User: The target is a universal stress protein from Halorubellus: MPERVLVPFDGSPLSRRALEWTATEFPDSTAVVLYVIDQQHDETASEGWGDHPGEWEDWLDDREDHARDLFDDARAIADAHGAEIDTAVGIGRVTTEILDAIDTFDVGLVAIGLHGRTRFVEILPGETAGAVMRKSPVPVVIVRNPPAV

The starting binder is a nanobody: DVQLVESGGGLVQAGGSLRVSCAASGRTSGILLMGWFRQAPGKEREFVAAINGNGSSTYYADSVKGRFTISRDSAKNTVYLQMNSLKPEDTAVYYCAAIALRSSGGRILGDLADYWGQGTQVTVSS

In silico complex, binder last:
């Protein structure tokens, strides 16, 4: 049984379900809830790291506030299941930061939603889940919506 | 805590090059992002460039893209800013900054903290 389970978390329904699943299936494990700040895919931060005074600081403050809100949600989920969590923030490309976190936090398993907030086909993995599935050095559990009845 | 020390500032002619360095010490394992800001006389501080903790992502202000290069030496916890094709408009105090996770009792906390150096003067003469 893993001591630590990595749960990439962006507040999407499937990321929330992945945390619930982890808390239920590994009650003695610590869930490492990882939020990745990705400037290159952030709608408020396109070329705006650049030339406007204060824009970087405002952007970073907004991302810190968003991270706090996400971690409050994650803590509420964990408390409801009596589970332990740690929270972590990465800055960079989402897939790269997830894979780096596996080593950094000595994680034994990754629980990740099939897709995030954007998807083309509901049954196919999103870009992040697909890349983690192919590249992870540890087992990956992919959490999806249950099939329609 | 993280301490940041800049070095390498100075006077250079327009069109010239200069490299500034920022050495980090203390709790460096929690650093997520390091970078450079600058403040010219009478202006607000502005972003210049940043690099994330593992070096996989770099970010640049539009005004310096193609002229400045940020890099890091993870073994020395040091970040460099190579400034080429310098213009008088680049004259400023250059501050190193870092974003790091706040840590208490060995646990990872979700709080972020900003750390700043004292700054190093870069002067570009026309």
């Amino acid at each position: 049984m893993p001591e630590r389970v990595l749960v990439p978390f962006d507040g999407s329904p499937l990321s929330r379900r992945a945390l619930e699943w982890t808390a239920t299936e590994f009650p003695d494990s610590t869930a490492v809830v990882l939020y990745v700040i990705d400037q290159q895919h952030d709608e408020t931060a396109s070329e705006g790291w650049g030339d406007h005074p204060g824009e970087w600081e405002d952007w970073l403050d907004d991302r810190e506030d968003h991270a706090r809100d996400l971690f409050d949600d994650a803590r509420a989920i964990a408390d409801a299941h009596g589970a332990e969590i740690d929270t972590a923030v990465g800055i960079g490309r989402v897939t790269t930061e997830i894979l780096d976190a596996i080593d950094t936090f000595d994680v034994g398993l990754v629980a990740i939603g099939l897709h995030g907030r954007t998807r083309f086909v509901e049954i196919l993995p999103g870009e992040t889940a697909g890349a983690v599935m192919r590249k992870s050095p540890v087992p990956v559990v992919i959490v999806r919506n249950p099939p329609a009845v | 805590d993280v301490q940041l020390v800049e070095s390498g500032g100075g006077l250079v002619q327009a069109g010239g090059s200069l490299r500034v360095s920022c050495a980090a010490s203390g709790r460096t394992s929690g650093i997520l992002l390091m970078g450079w800001f600058r403040q010219a006389p009478g202006k607000e501080r502005e972003f210049v460039a940043a690099i994330n903790g593992n070096g996989s992502s770099t970010y640049y202000a539009d005004s310096v893209k193609g002229r400045f290069t940020i890099s890091r030496d993870s073994a020395k916890n040091t970040v460099y800013l190579q400034m080429n094709s310098l213009k008088p408009e680049d004259t400023a105090v250059y501050y190193c900054a870092a974003i790091a996770l706040r840590s208490s009792g060995g646990r990872i906390l979700g709080d972020l903290a900003d750390y700043w150096g004292q700054g190093t003067q870069v002067t570009v003469s026309s």

Where do they meet?

Reply: The structures are computed, not measured, as is every verdict on whether binding strengthens, weakens or holds. Numbering is sequential along each chain, with no antibody scheme.

The target offers a hydrophobic surface of Trp49, Trp56, Leu60, Val89 and Ile91, bordered by acidic residues. The nanobody covers it with its three binding loops, CDR1 to CDR3, and framework residues Phe37 and Phe47.

User: What does Leu101→Phe/Leu112→Asn do in the binder's CDR3?

Reply: Predicted affinity falls. Originally, Leu101 grazes target Val89 and Leu112 rests against target Glu64. The mutant cannot be placed reliably, and neither replacement can be blamed individually.

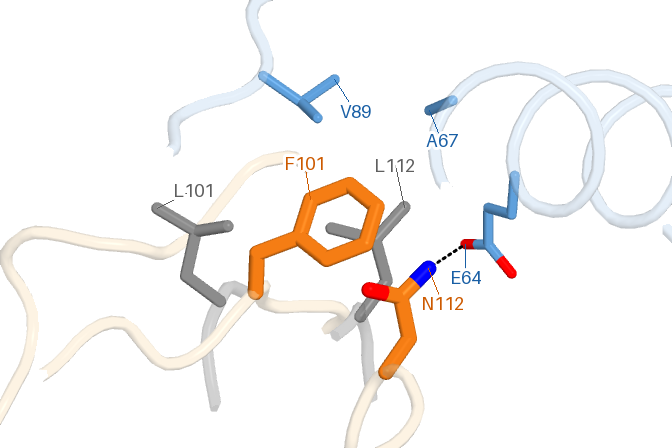
Leu101→Phe/Leu112→Asn, with old side chains gray, new ones orange, and target Glu64, Ala67 and Val89 blue. Dashes in these pictures mark polar contacts in a single prediction; some don't hold up in repeat predictions, and the text doesn't count them.

User: And Leu32→Trp, in CDR1?

Reply: It is predicted to be harmful compared with the starting design. Leu32 lies against Val89 and Ile91 on a target strand. An indole may be too bulky there, though no dependable pose is available to confirm that.

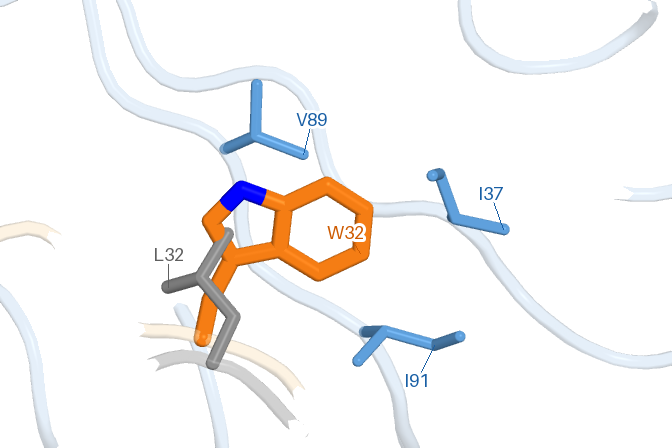
Leu32→Trp beside target Ile37, Val89 and Ile91.

User: What about its neighbor, Leu33→Phe?

Reply: Predicted affinity is about unchanged. Leucine touches target Trp49, Trp56 and Ile91, whereas phenylalanine keeps only the tryptophans, with the binder docked differently. Either hydrophobic side chain seems acceptable to those rings, and the starting design stays.

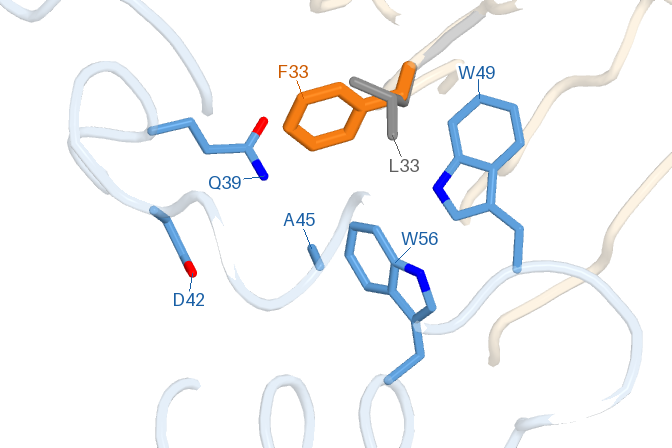
Leu33→Phe near target Trp49 and Trp56, with the old binder overlaid on the new pose.

User: How does Gly106→Ser/Leu109→Phe fare in CDR3?

Reply: Predicted affinity rises, making this the best design so far. Leu109 only brushes target Thr87, but Phe109 packs against target Ala67, Phe71 and Val89 and makes a backbone hydrogen bond to Thr87. Ser106 just reaches target Asp86, where glycine has no steady contact.

The pose shifts, bringing binder Ile99 against target Trp59 and Ile91, and binder Asp111 near the like-charged target Glu64. The ring plausibly fills a hydrophobic patch between helix and strand, but the gain belongs to the pair, and both carry forward.

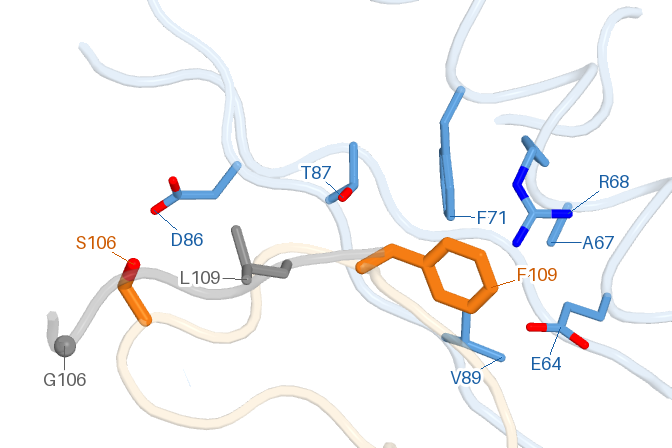
Gly106→Ser/Leu109→Phe with target Ala67, Phe71, Asp86, Thr87 and Val89.

User: What happens at those positions with Ser106→Leu/Phe109→Ser?

Reply: Predicted affinity falls sharply, and no reliable pose emerges. Serine could not reproduce the ring's packing on target Ala67, Phe71 and Val89, but leucine at binder position 106 could equally be the problem.

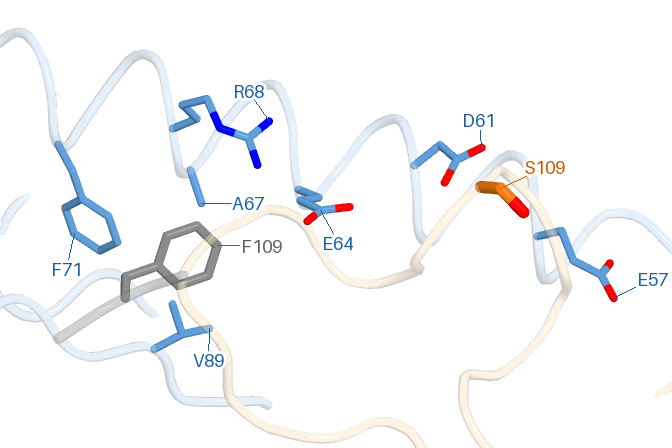
Phe109→Ser laid onto the earlier pose, near target Ala67, Phe71 and Val89.

User: And Phe109→Asp alone?

Reply: It is predicted to be harmless, with no gain. Aspartate merely skims target Thr87 and Val89, giving up the ring's packing and the backbone hydrogen bond, while binder Asp114 stops packing on target Trp56. The contacts do not explain this tolerance, which suggests the ring is not essential. The best design so far keeps Phe109.

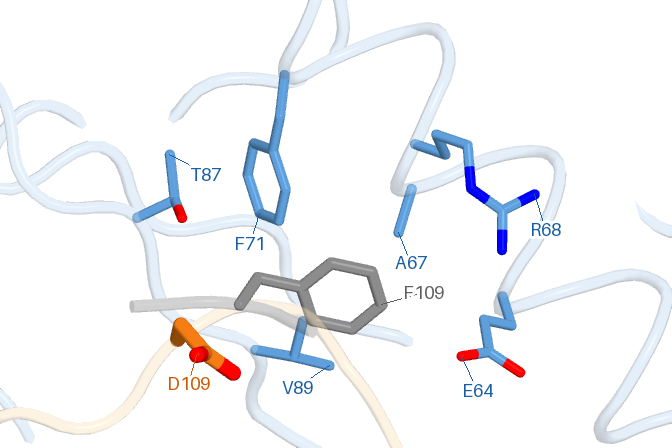
Phe109→Asp with target Ala67, Phe71, Thr87 and Val89.

User: Back in CDR1, what does Leu32→Val do?

Reply: It is predicted to be very harmful. Leu32 rests on target Ile91, and the mutant has no trustworthy pose. Valine is shorter and branches nearer the backbone, so it may not reach. Since tryptophan also loses, shape seems to matter beyond hydrophobicity.

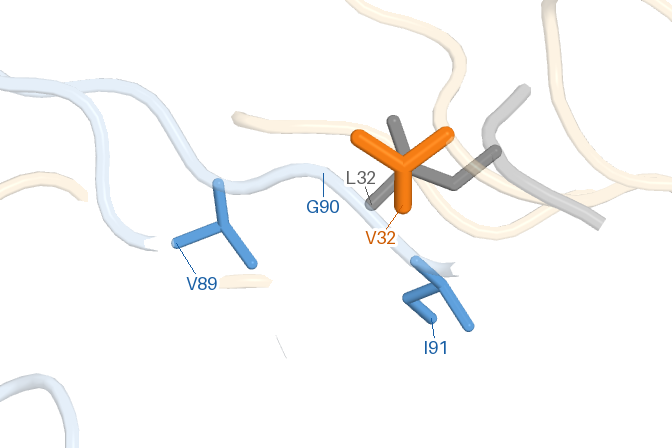
Leu32→Val beside target Val89, Gly90 and Ile91.

User: How about Asn54→Gln, in CDR2?

Reply: Predicted affinity falls steeply. Asn54 hydrogen-bonds to target Glu97. Glutamine carries the same amide one carbon farther out, which may spoil the geometry, although the mutant's placement is too uncertain to tell.

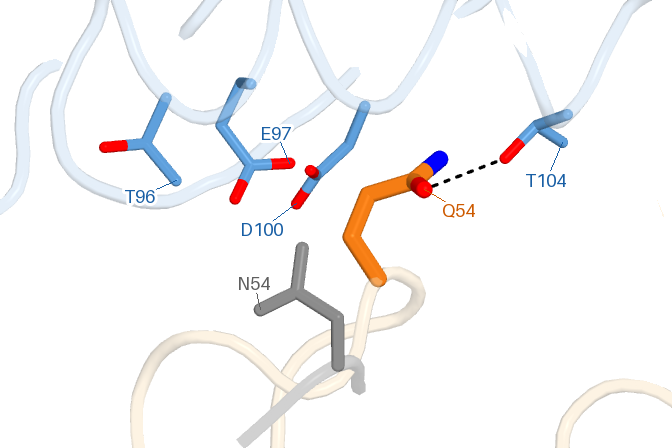
Asn54→Gln near target Thr96, Glu97 and Asp100.

User: What comes of Asp114→Leu, in CDR3?

Reply: Predicted affinity rises greatly, and this becomes the best design so far. Asp114 hydrogen-bonds to target Trp56 and packs against it and Leu60, but sits close to the target's negatively charged Glu57. Leucine packs against Trp56 and Glu57. Relief from repulsion, with a nonpolar surface against the indole, probably outweighs the lost hydrogen bond.

Binder Phe37 also gains target His52 and Pro53, and binder Arg45 forms a backbone hydrogen bond with His52. Meanwhile, binder Ile99 and Trp116 lose their packing on target Ile91 and Trp56, respectively.

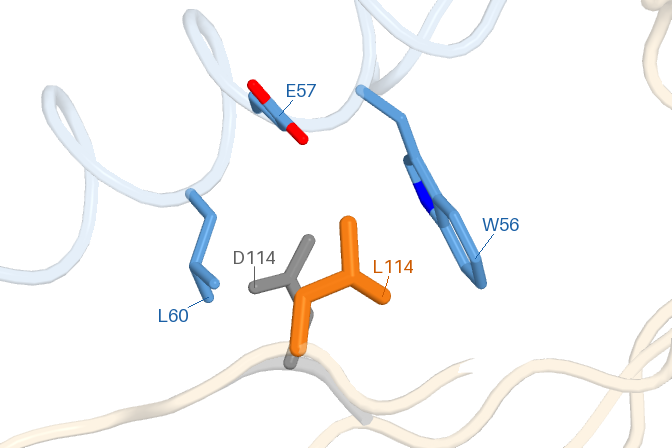
Asp114→Leu with target Trp56, Glu57 and Leu60.

User: On that background, what about Phe109→Trp?

Reply: Predicted affinity holds roughly steady. Tryptophan keeps the contacts with target Ala67, Phe71, Thr87 and Val89, including the main-chain hydrogen bond to Thr87, and adds Glu64. There appears to be room for a larger ring but no reward for it, so Phe109 remains.

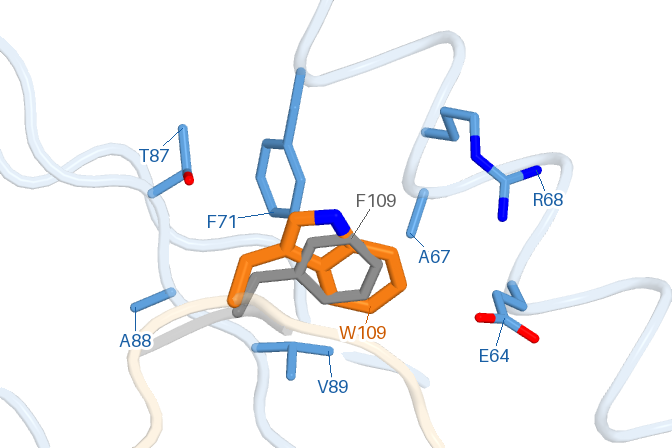
Phe109→Trp among target Glu64, Ala67, Phe71, Thr87 and Val89.

User: And Ala113→Val, also in CDR3?

Reply: This replacement is predicted to be helpful and joins the best design so far. Both side chains only graze target Leu60, so direct contact does not explain the gain. Binder Phe109 now also packs on target Arg68, perhaps because the branched valine adjusts the loop.

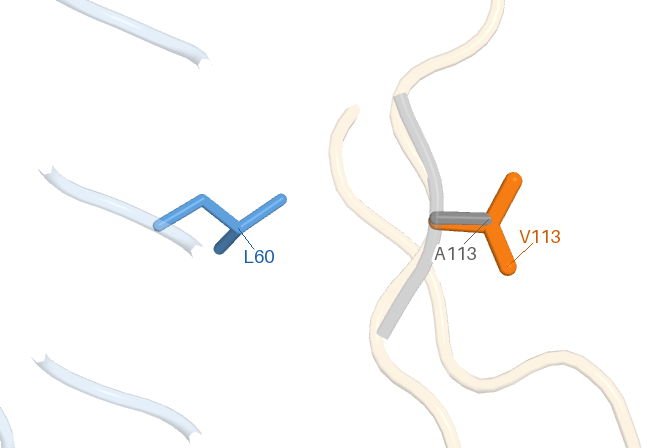
Ala113→Val beside target Leu60.

User: What does Asn52→Leu do in CDR2?

Reply: Predicted affinity falls a long way. Asn52 hydrogen-bonds to target Glu97 and the backbone of target Ile91. Leucine's similarly sized side chain cannot make those bonds and finds no steady partner.

As the pose shifts, binder Asn54 loses target Glu97 and Asp100, and binder Leu33 loses target Ile91. New packing of binder Ala50 and Ala97 on target Trp56 does not compensate. The amide seems to anchor its surroundings.

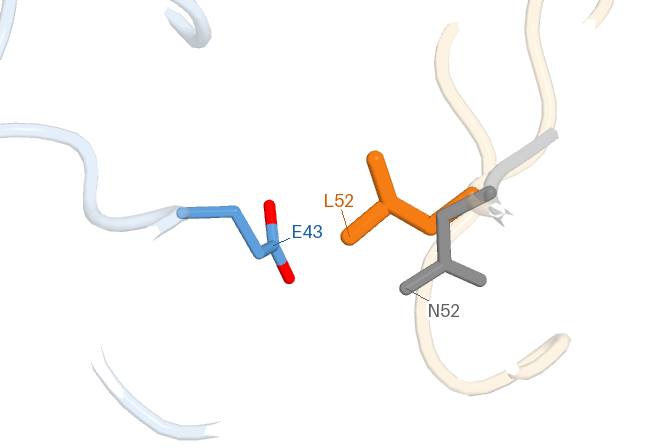
Asn52→Leu near target Glu43, with the old binder overlaid on the new pose.

User: And Asn52→Lys/Leu101→Arg, spanning CDR2 and CDR3?

Reply: The pair is predicted to be very harmful, and yields no reliable pose. Lysine could complement target Glu97 in charge, yet probably cannot copy asparagine's two hydrogen bonds. Arginine also replaces a leucine lightly touching target Val89, so the cause remains unresolved.

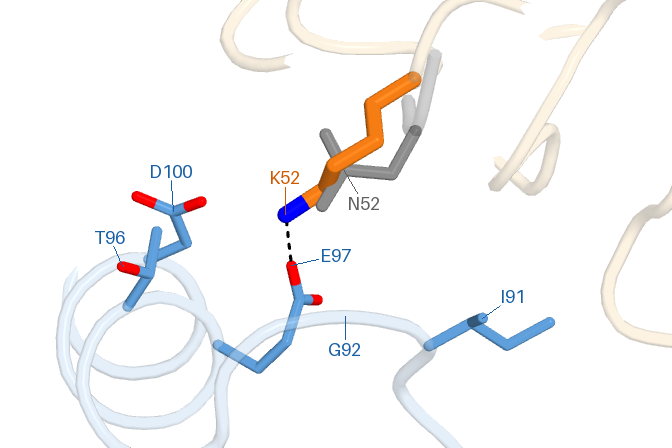
Asn52→Lys with target Ile91, Glu97 and Asp100.

User: How does Tyr59→Gly fare in CDR2?

Reply: Predicted affinity falls heavily. Tyr59 lies against target Trp49, whereas glycine barely meets target Gln39. Binder Phe37 and Arg45 lose target Pro53, and Arg45 loses its bond to target His52. Binder Phe47, Ala50 and Ser57 gain contacts with target Gly50, Trp56 and Gln39, respectively, but these apparently cannot replace the aromatic packing.

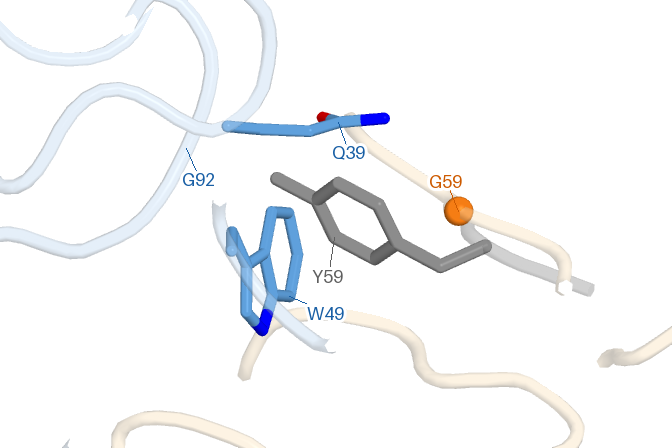
Tyr59→Gly near target Gln39, Trp49 and Gly92.

User: What about Ile99→Thr/Ser106→Tyr, in CDR3?

Reply: This mutant is predicted to be severely harmful to binding. In the best design so far, Ile99 touches target Trp56, Leu60 and Ile91, while Ser106 skims target Thr104 and Phe105. Threonine may be too polar for that hydrophobic cluster, or tyrosine too large for its spot. No dependable pose distinguishes these possibilities.

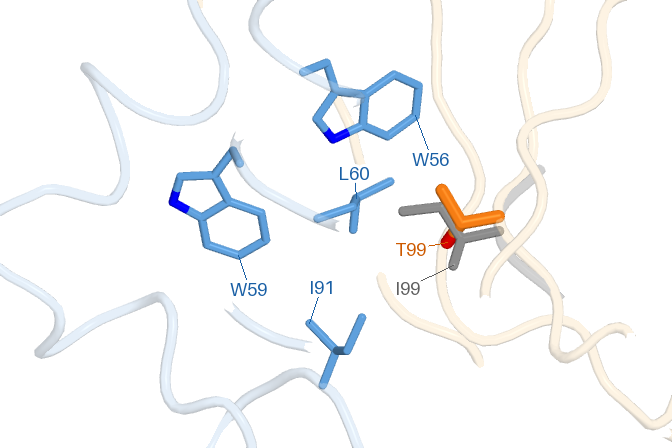
Ile99→Thr among target Trp56, Trp59, Leu60 and Ile91.

User: What follows from Tyr59→Ser/Leu114→Ser?

Reply: A large fall in predicted affinity. The binder docks differently, with Ser59 hydrogen-bonding to target Ser46 instead of packing on Trp49. Ser114 has no steady contact, where leucine covers target Trp56 and Glu57. New polar bonds seem a poor trade for packing on both tryptophans, though each replacement's share is unknown.

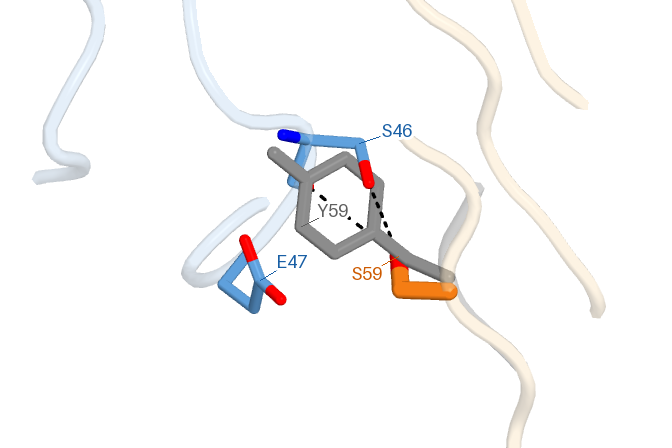
Tyr59→Ser near target Ser46 and Glu47, with the old binder overlaid on the new pose.

User: And Ala97→Lys, at the base of CDR3?

Reply: It is predicted to be strongly harmful. Alanine scarcely touches target Trp56, while lysine packs against it, and binder Arg107 gains target Phe105. However, binder Phe37 loses target Pro53, and binder Arg45 and Phe47 lose backbone hydrogen bonds to target His52 and Asp51. The long, charged side chain may pry the framework away from that loop.

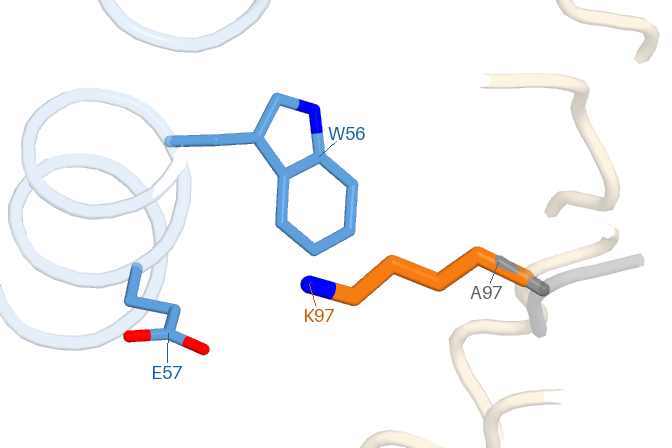
Ala97→Lys beside target Trp56 and Glu57.

User: What does Ile99→Val/Arg107→Val do in CDR3?

Reply: Predicted affinity falls substantially. Val99 keeps target Trp56 and Leu60 but misses Ile91. Arg107 forms salt bridges with target Glu97 and Asp100 and pairs its backbone with target Val89. Val107 instead packs on target Thr87 and makes a backbone hydrogen bond there, while binder Phe109 loses target Thr87 and Arg68. Lost charge pairing and reduced packing may both contribute.

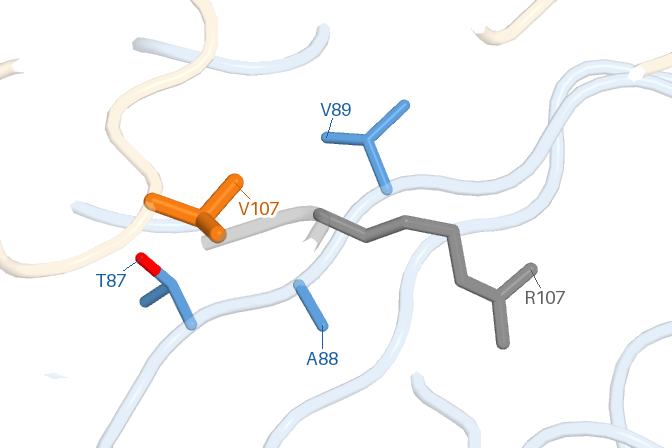
Arg107→Val near target Thr87, Ala88 and Val89, with the old binder overlaid on the new pose.

User: Which design is best overall?

Reply: The one carrying Gly106→Ser/Leu109→Phe/Ala113→Val/Asp114→Leu, all in CDR3. Its predicted affinity is far above the starting design's, and its interface is modelled with confidence.

Its sequence is: DVQLVESGGGLVQAGGSLRVSCAASGRTSGILLMGWFRQAPGKEREFVAAINGNGSSTYYADSVKGRFTISRDSAKNTVYLQMNSLKPEDTAVYYCAAIALRSSGSRIFGDLVLYWGQGTQVTVSS

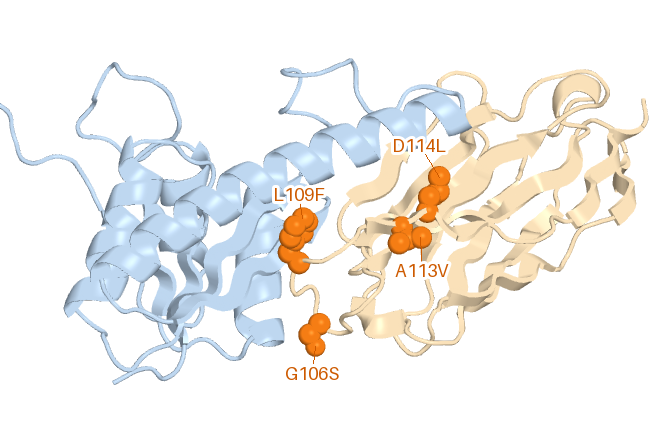
The final complex, with the target pale blue, the binder pale orange and side chains that differ from the start as orange spheres.

User: What does this target want from a binder?

Reply: The predictions favor hydrophobic cover for target Trp49, Trp56, Leu60 and Ile91. The binder supplies it through aromatic Phe37, Phe47 and Tyr59 and aliphatic Leu32, Leu33, Ile99 and Leu114. Beside target Glu57, leucine is much preferred to aspartate at binder position 114, and valine is preferred to alanine at 113.

Around target Glu97 and Asp100, they favor well-placed polar partners: the binder's short amides Asn52 and Asn54, and probably its positive Arg107, which is changed only as part of a pair. Binder Phe109, favored together with Ser106, covers the target's Ala67, Phe71 and Val89, though that position also tolerates tryptophan and aspartate.

On the binder, the predictions argue against resizing Leu32, lengthening Asn54, removing the amide of Asn52, stripping the ring from Tyr59 or putting lysine in place of Ala97. Added contacts appear to help little when they come at the cost of existing packing and backbone hydrogen bonds.